Substitutions in a nanobody against a CBM2 domain-containing protein

The target was a CBM2 domain-containing protein from Catellatospora, possibly a single domain of it: MISVRVRNTGTAPLAWTVRIQLPQGATVDGDWEADRSGQDGVWTFTPERGDLAPGASLTFGFIGRRGQGDFPVTCTVNGVACQAD

The starting binder was this nanobody, numbered sequentially rather than by an antibody scheme: QVQLVESGGGSVQAGGSLRLSCAASGYISSIEIMGWFRQAPGKEREGVAALATSTGSGYYADSVKGRFTVSLDNAKNTVYLQMNSLKPEDTALYYCAAQTLSDSDTNTISFVDYWGQGTQVTVSA

Predicted complex (target, then binder):
């Protein structure tokens, strides 16, 4: 179970794209509050409901299997790395 | 800290129903997502359902959609998993999970912070 918060600290609506790379063997079996595309542990999430208003936040998430061993996750919002919470 | 205690596991024949409970205690005000996972013998743990505590909205793995329903009782700080039309492949140890999200001006990625002990569900053919 992974959640991602997208925050718009700017003054204009934000067209956000989140890219998630999961380790081999991990899956996404369900997701919420975003449209998902991609395959084989490389997933793209985009807004369901238009651009994110200035000063607003949105949280989306997904569930699945993590695979064996370590679970390194790459997360970017418009190419900028996410912070671990 | 947060403690999660599952209950309601048991044995049932295929086509039957069970309801699991997960009672949360401690610093629960920061919990934004609660979820259910399961692990069958010889398999890896997999996500089953998730619930946003702010809205009570439930989300599901494709394999359980239409059969399982997740819900929250805010007064009891308890999340339920109603499992209907159970199949032998639903046999597993079922875990409750909780995820906290900090208030931040940054884009953040969050993982499960708390796990329950698990409750066994066994579905006979």
């Amino acid at each position: 179970m992974i959640s991602v918060r997208v925050r718009n600290t700017g003054t204009a609506p934000l067209a956000w794209t989140v890219r998630i790379q999961l380790p081999q063997g991990a899956t996404v079996d369900g997701d919420w509050e975003a449209d998902r595309s991609g395959q084989d542990g490389v997933w793209t999430f985009t807004p369901e409901r238009g651009d994110l208003a200035p000063g607003a936040s949105l949280t989306f998430g997904f569930i699945g299997r993590r695979g064996q061993g370590d679970f390194p996750v790459t997360c970017t919002v418009n190419g900028v790395a996410c912070q671990a919470d | 800290q947060v403690q999660l205690v599952e209950s309601g596991g048991g044995s049932v024949q295929a086509g039957g129903s069970l309801r699991l409970s997960c009672a949360a205690s401690g610093y629960i005000s920061s919990i934004e997502i609660m979820g259910w996972f399961r692990q069958a013998p010889g398999k890896e743990r997999e996500g089953v359902a998730a619930l946003a505590t702010s809205t009570g909205s439930g989300y599901y793995a494709d394999s359980v959609k239409g059969r399982f329903t997740v819900s929250l009782d805010n007064a009891k700080n308890t999340v339920y998993l109603q499992m209907n039309s159970l199949k032998p492949e639903d046999t597993a140890l079922y875990y409750c999970a909780a995820q906290t999200l900090s208030d931040s001006d940054t884009n953040t990625i969050s993982f499960v912070d708390y796990w329950g002990q698990g409750t066994q569900v066994t579905v006979s053919a």

All structures and outcomes here were computed, and none was confirmed by experiment.

Trial 1. The model suggested that Q99W/N107T/S110Y left affinity far lower than at the start. These binder CDR3 positions had made hydrogen bonds: Q99 to target M1 and S3, N107 to target R7 and Q83, and S110 to target S3 and D85. The variant could not be placed reliably, so the disruption of this polar network was only an inference. The starting sequence remained the working design.

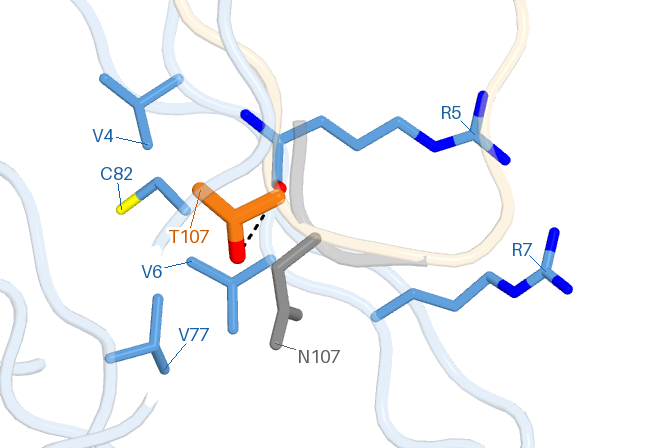
N107T near target R5, R7 and V77, with the old side chain gray, the new one orange and target residues blue. Throughout, dashed lines are the polar contacts of just the one model drawn; the text counts only contacts that most of the models share.

Trial 2. S57R/T108I lowered this binder's predicted affinity and was dropped. In CDR2, S57 had no lasting contact, whereas arginine came near the like charge of target R49. In CDR3, I108 kept the backbone hydrogen bond to target R5 and added packing against R5 and D85, while binder S110 lost its hydrogen bond to that aspartate. These mixed changes did not single out a cause.

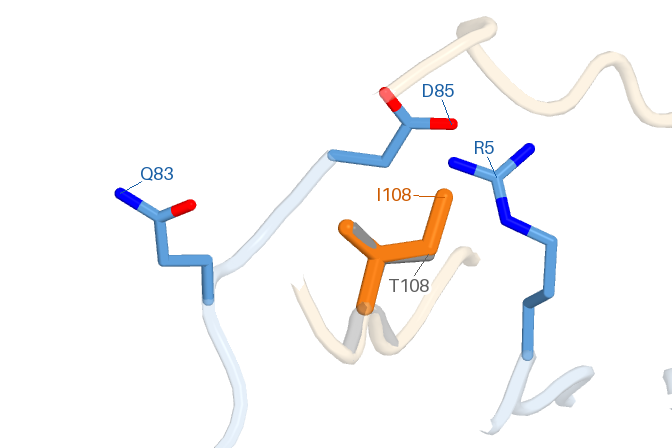
T108I with target R5, Q83 and D85.

Trial 3. L101V/T106E gave a binder predicted to be on par with the working design, which stayed unchanged. Binder position 101 in CDR3 only grazed the target as either leucine or valine, and E106 lay against target Q83 as threonine had. Binder E32 gained a hydrogen bond to target T59 without evident benefit.

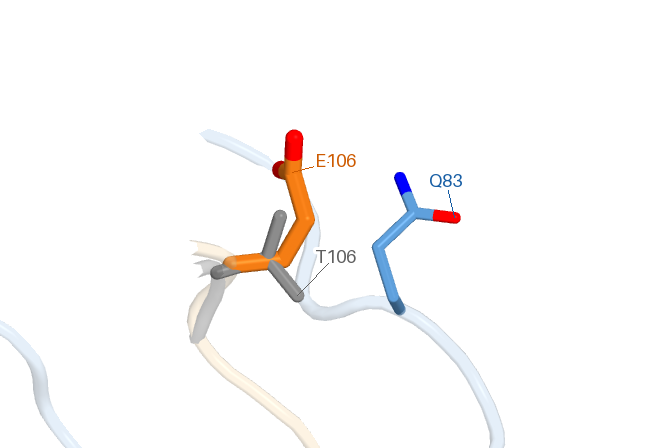
T106E beside target Q83.

Trial 4. The model put affinity with A97M/D105E/I109Y far below that of the working design, and the set was discarded. In CDR3, I109 had nestled among target I2, V4, C75 and C82, D105 had formed a salt bridge with target R7, and A97 had brushed target M1. No dependable complex emerged. Glutamate preserved the charge, but all the side chains grew, making crowding a plausible cause.

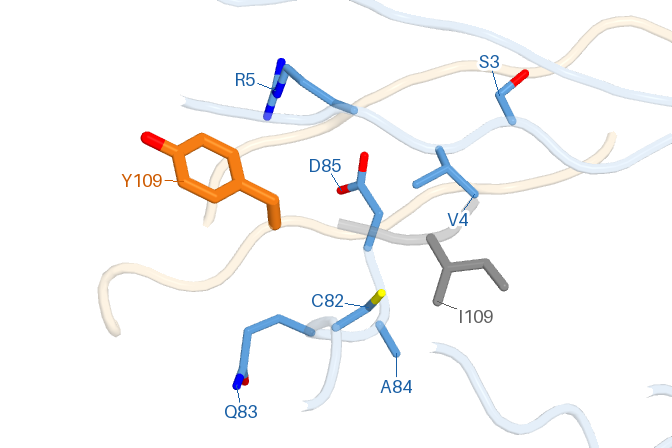
I109Y laid onto the earlier design's pose, near target V4, C82 and Q83.

Trial 5. A52I/S57R raised predicted affinity, and this variant became the working design. Neither CDR2 position had held a steady contact before. Now I52 rested on target W32 and R57 just reached target E33, while binder S110 gained packing against target D85. A larger aliphatic side chain covering the tryptophan ring was a reasonable explanation, although A52I was not tested alone.

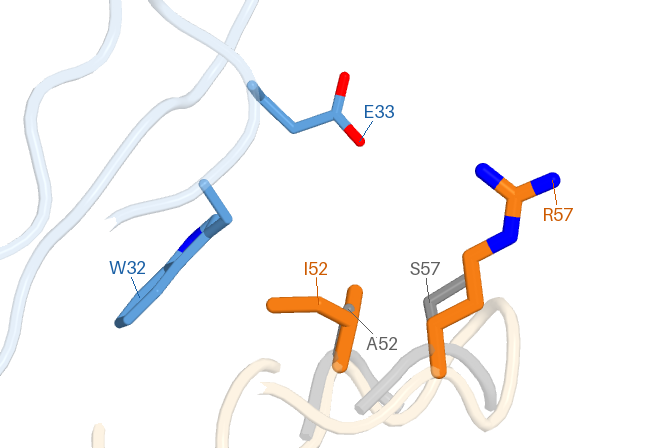
A52I and S57R with target W32 and E33.

Trial 6. With A97Y/S110V, the nanobody was predicted to be a much poorer binder, and the pair was set aside. Binder A97 had sat at the edge of target M1, and binder S110 had hydrogen-bonded to target D85 and the backbone of S3. The new pose was too uncertain to read. Valine lacks serine's hydroxyl, and tyrosine, like methionine earlier, may have been too large at 97.

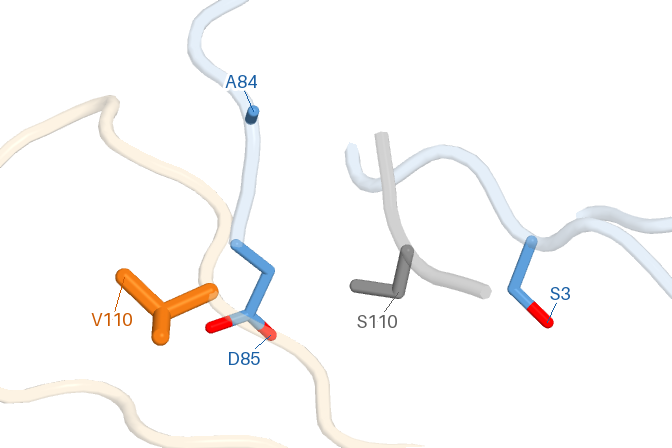
S110V laid onto the earlier design's pose, near target S3, A84 and D85.

Trial 7. The model indicated that I52V/I109L left affinity lower than before, so neither was kept. Binder V52 still touched target W32. Binder L109 retained the backbone hydrogen bonds to target Q83 and D85 and the contact with C75, but traded target I2, V4 and C82 for V73. This suggested that side-chain shape mattered as well as hydrophobicity. New contacts from binder I33 to target W32 and binder F111 to target F71 did not compensate.

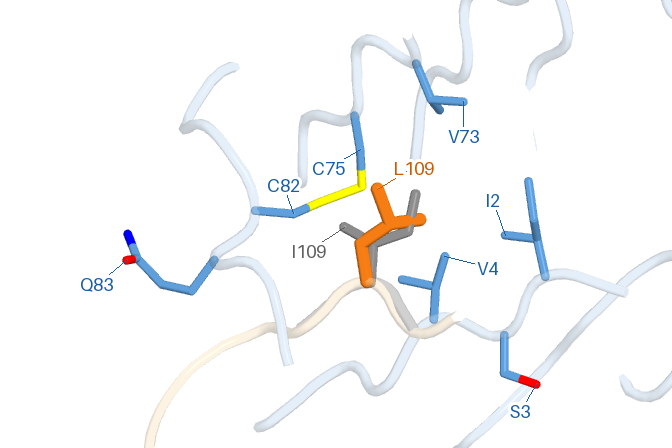
I109L among target I2, V4, V73, C75 and C82.

Trial 8. E32G/T106E increased computed affinity, and both were carried forward. Glycine in CDR1 removed the salt bridge that E32 made with target R5 in the working design. Binder E106 stayed against target Q83 but lacked threonine's hydrogen bond to it, and binder S102 lost a backbone hydrogen bond to target D85. These losses did not explain the improvement.

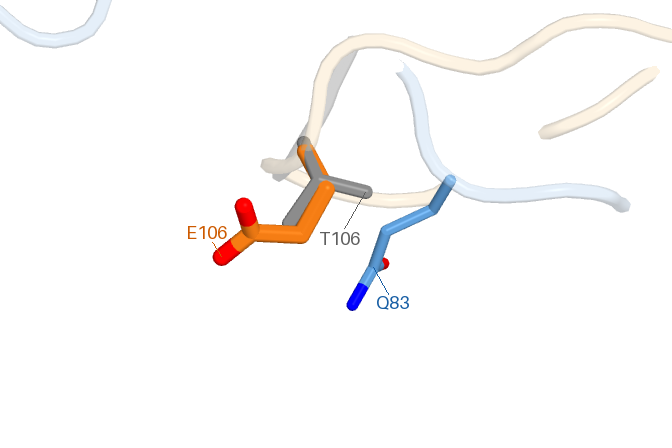
T106E next to target Q83.

Trial 9. G35S/Y59K/F111K made what was expected to be a far weaker binder, and the working design stood. Binder Y59 in CDR2 had leaned on target W32 and hydrogen-bonded to E33, binder F111 in CDR3 had covered target I2 and V73, and binder G35 had skimmed target M1. The variant found no convincing placement. Exchanging aromatic rings for charged lysines probably suited these nonpolar surfaces poorly.

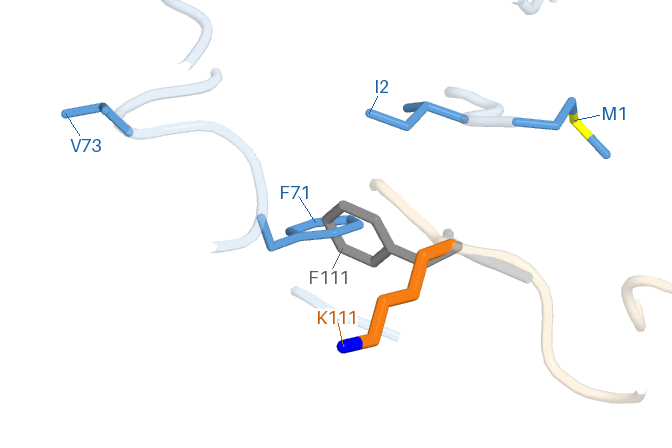
F111K with target M1, I2, F71 and V73.

Trial 10. The model suggested that G32K/T100R left affinity where it was, and the pair was not adopted. Binder position 32 made no persistent contact as glycine or lysine, and position 100 in CDR3 went from none to a glancing touch on target D85. The added positive charges apparently found no firm partner.

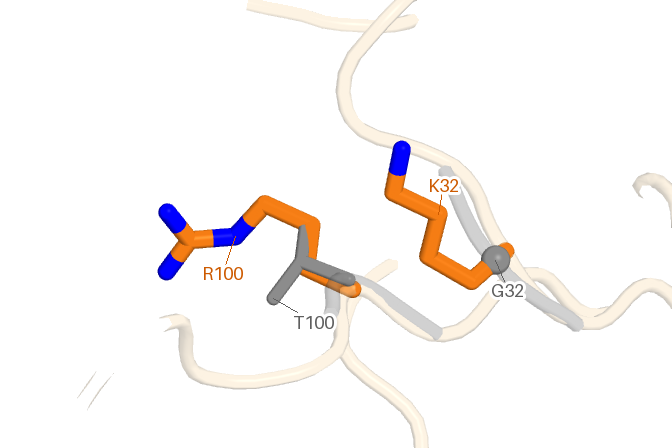
G32K and T100R, with no target residue close enough to be drawn.

Trial 11. Y59R/I109P/F111A sharply reduced predicted affinity and was rejected. There was no trustworthy pose to inspect. The substitutions removed the binder's aromatic rings from target W32 and from target I2 and V73. Proline at 109 also lacks the amide hydrogen, which could have disrupted the backbone pairing that isoleucine made with target Q83 and D85.

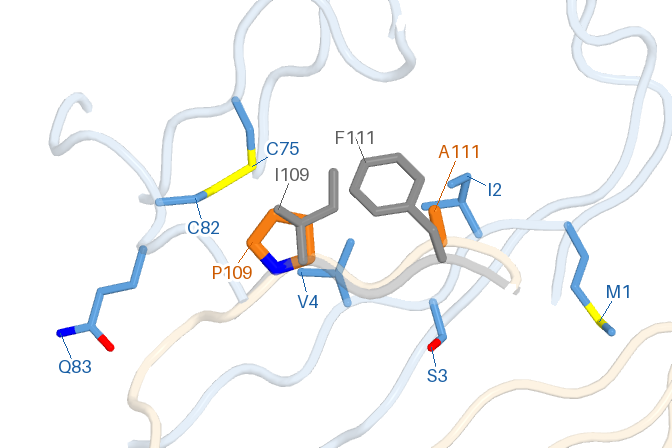
I109P and F111A near target I2, V4, C75 and C82.

Trial 12. Y59R/E106T yielded a poorer predicted binder than the working design and was not retained. Binder R59 still lay on target W32 but lost tyrosine's hydrogen bond to target E33, despite its complementary charge. Binder T106 regained its hydrogen bond to target Q83. The cost could have come from losing tyrosine, from undoing part of trial 8, or from both.

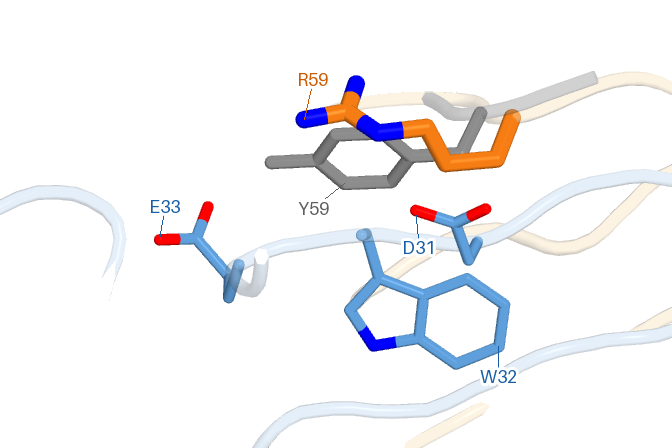
Y59R with target D31, W32 and E33.

Trial 13. According to the model, I33P/L101P left affinity lower, and the working design was kept. P33 in CDR1 maintained the contact with target M1, while P101 lost leucine's faint touch on target D85. Binder Q99 and F111 gained packing on target M1 and F71, respectively. The contacts explained little, though proline may have constrained either loop unfavorably.

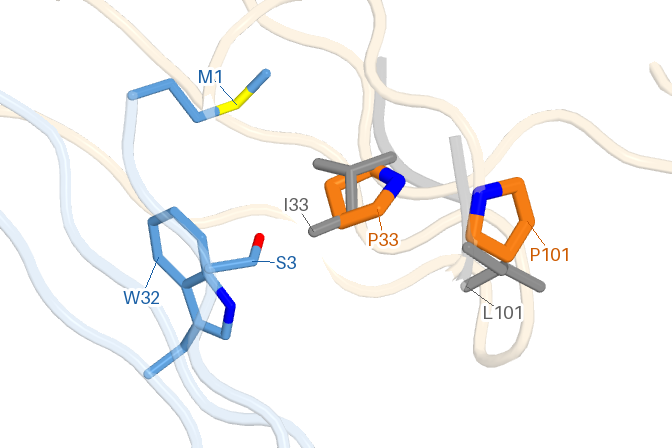
I33P and L101P with target M1, S3 and W32.

Trial 14. I33L/I109S cut modelled affinity greatly and was discarded. Binder S109 kept the backbone hydrogen bonds to target Q83 and D85 but lost all packing against I2, V4, C75 and C82. Binder F111 shifted from target V73 to F71 and P72, and binder R57 approached target R49. Since binder L33 kept target M1 and added W32, the vacated hydrophobic site at 109 seemed the likelier cause.

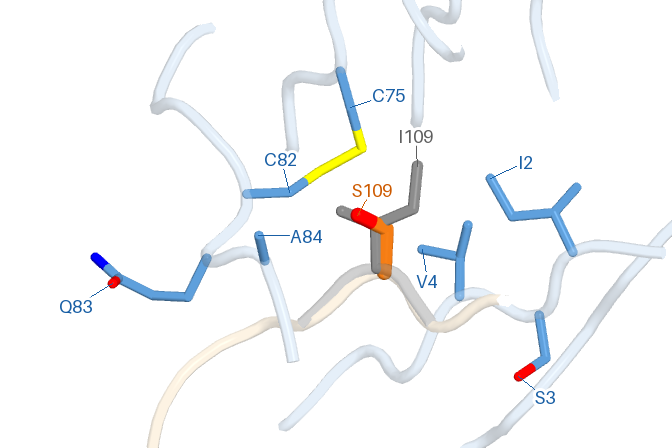
I109S among target I2, V4, C75 and C82.

Trial 15. With R57E/I109L/V112I, the binder was predicted to be weaker, and the set was dropped. Binder R57 formed a salt bridge with target E33 in the working design, and glutamate put like charges together there instead. Binder L109 again lost target I2, V4 and C82, while binder I112 met target M1 as valine had. Repulsion and a poorer fit at 109 were both plausible contributors.

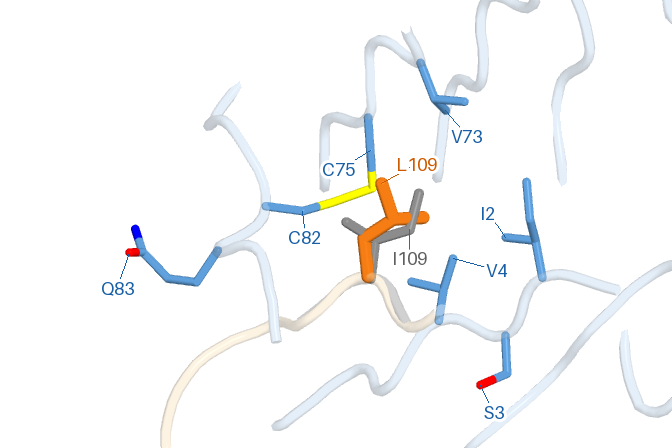
I109L near target I2, V4, V73, C75 and C82.

Trial 16. The model suggested that I33V/L101P left affinity below that of the working design, which stayed in place. Binder V33 still contacted target M1, P101 again lost the light contact with target D85, and binder D105 lost its salt bridge to target R7. Proline at 101 was shared with trial 13 and may have distorted CDR3, but both trials also replaced I33.

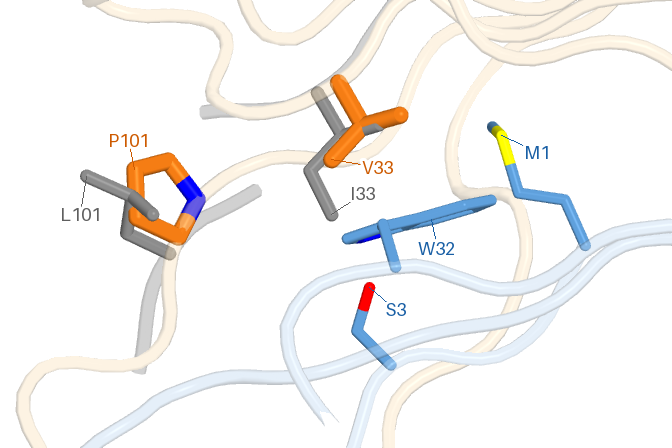
I33V and L101P with target M1, S3 and W32.

Trial 17. Y59H/I109N/S110D lowered expected affinity by a large margin and was not kept. The binding geometry was unresolved. Judging from the earlier contacts, binder N109 would have put a polar amide among nonpolar target side chains, D110 a negative charge near target D85, and H59 a smaller ring against target W32.

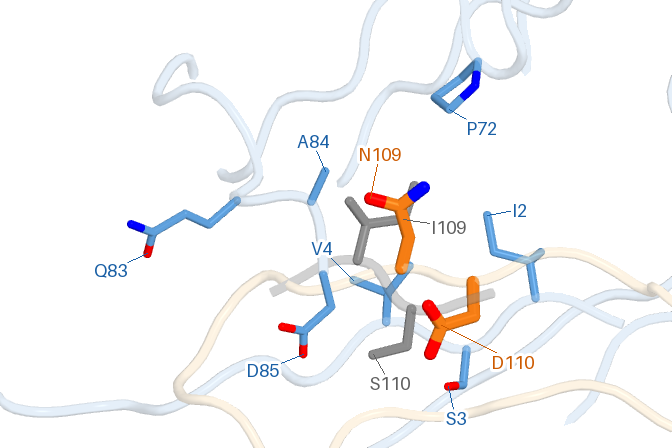
I109N and S110D near target I2, S3, V4 and D85.

Trial 18. A98Y/S104R/T108I produced a better predicted binder, which became the working design. In CDR3, R104 and I108 both kept their backbone hydrogen bonds to target R5. R104 added a hydrogen bond to the backbone of target A84, and I108 extended threonine's packing on target D85 to R5. Binder Y98 lost alanine's marginal contact with target M1, and binder S102 lost its backbone bond to target R5. The added contacts may have helped, but T108I had also been part of the decline in trial 2, and no substitution could be credited alone.

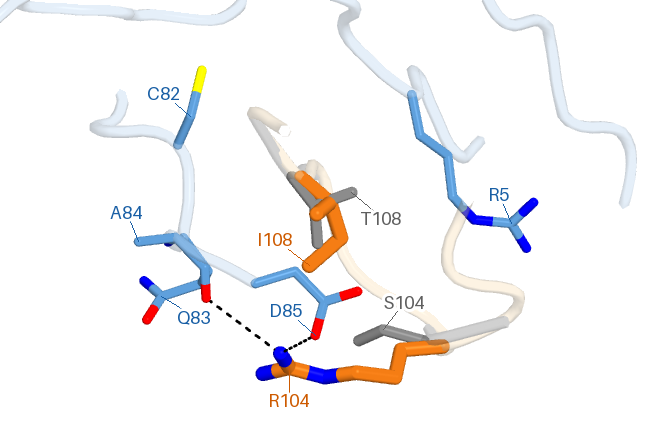
S104R and T108I with target R5, A84 and D85.

Trial 19. The model indicated that R104S/I108V left affinity about where it was, so the working design did not change. Binder S104 gave up the bond to target A84, and V108 kept its packing on target D85 but not on R5, though both held their backbone bonds to R5. Binder D105 gained contact with target T9, and binder D103 lost a backbone bond to target R5. The extra contacts of R104 and I108 therefore appeared dispensable.

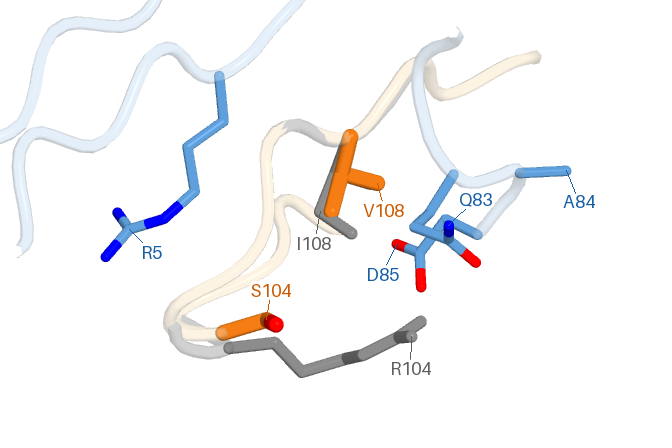
R104S and I108V with target R5, A84 and D85.

The best design overall came from trial 18. It carried E32G/A52I/S57R/A98Y/S104R/T106E/T108I and was predicted to bind far better than the start, with a confidently modelled interface.

Its sequence was: QVQLVESGGGSVQAGGSLRLSCAASGYISSIGIMGWFRQAPGKEREGVAALITSTGRGYYADSVKGRFTVSLDNAKNTVYLQMNSLKPEDTALYYCAYQTLSDRDENIISFVDYWGQGTQVTVSA

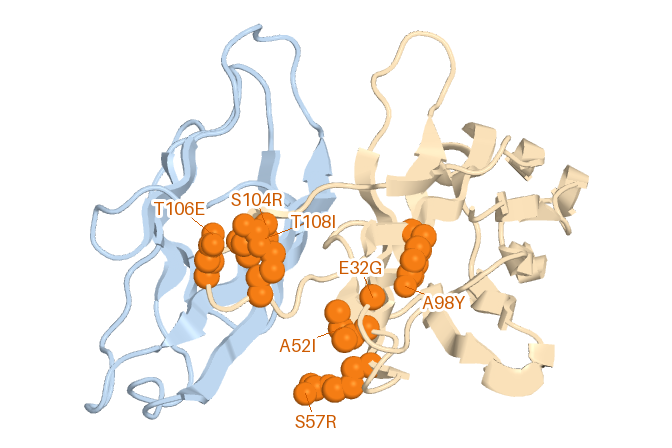
The whole final complex, with the target pale blue, the binder pale orange and side chains that differ from the start as orange spheres.

The predictions favored a binder whose CDR3 residues 107 to 110 paired backbone to backbone with target S3, R5, Q83 and D85. Along this stretch they favored isoleucine at 109 against target I2, V4, C75 and C82, a small serine at 110, and phenylalanine at 111 over target I2 and V73. Binder Q99, D105 and N107 supplied polar contacts to target M1, S3 and R7, while the nonpolar binder residues I33, F37 and V112 surrounded target M1.

In CDR2, the favored combination was an aliphatic residue at 52 and tyrosine at 59 against target W32, with arginine at 57 facing target E33. Binder framework residues G47 and D62 added backbone hydrogen bonds to target G64 and D29. Binder positions 32, 100, 104 and 108 appeared more tolerant of change.

The predictions disfavored every variant that replaced binder I109, even with leucine, or replaced I33, Y59, S110 or F111, as well as those with a bulky residue at 97, proline at 101 or glutamate at 57. Because the substitutions always came in groups, these preferences were inferences, best supported at 109, where lost packing repeatedly accompanied weaker predicted binding.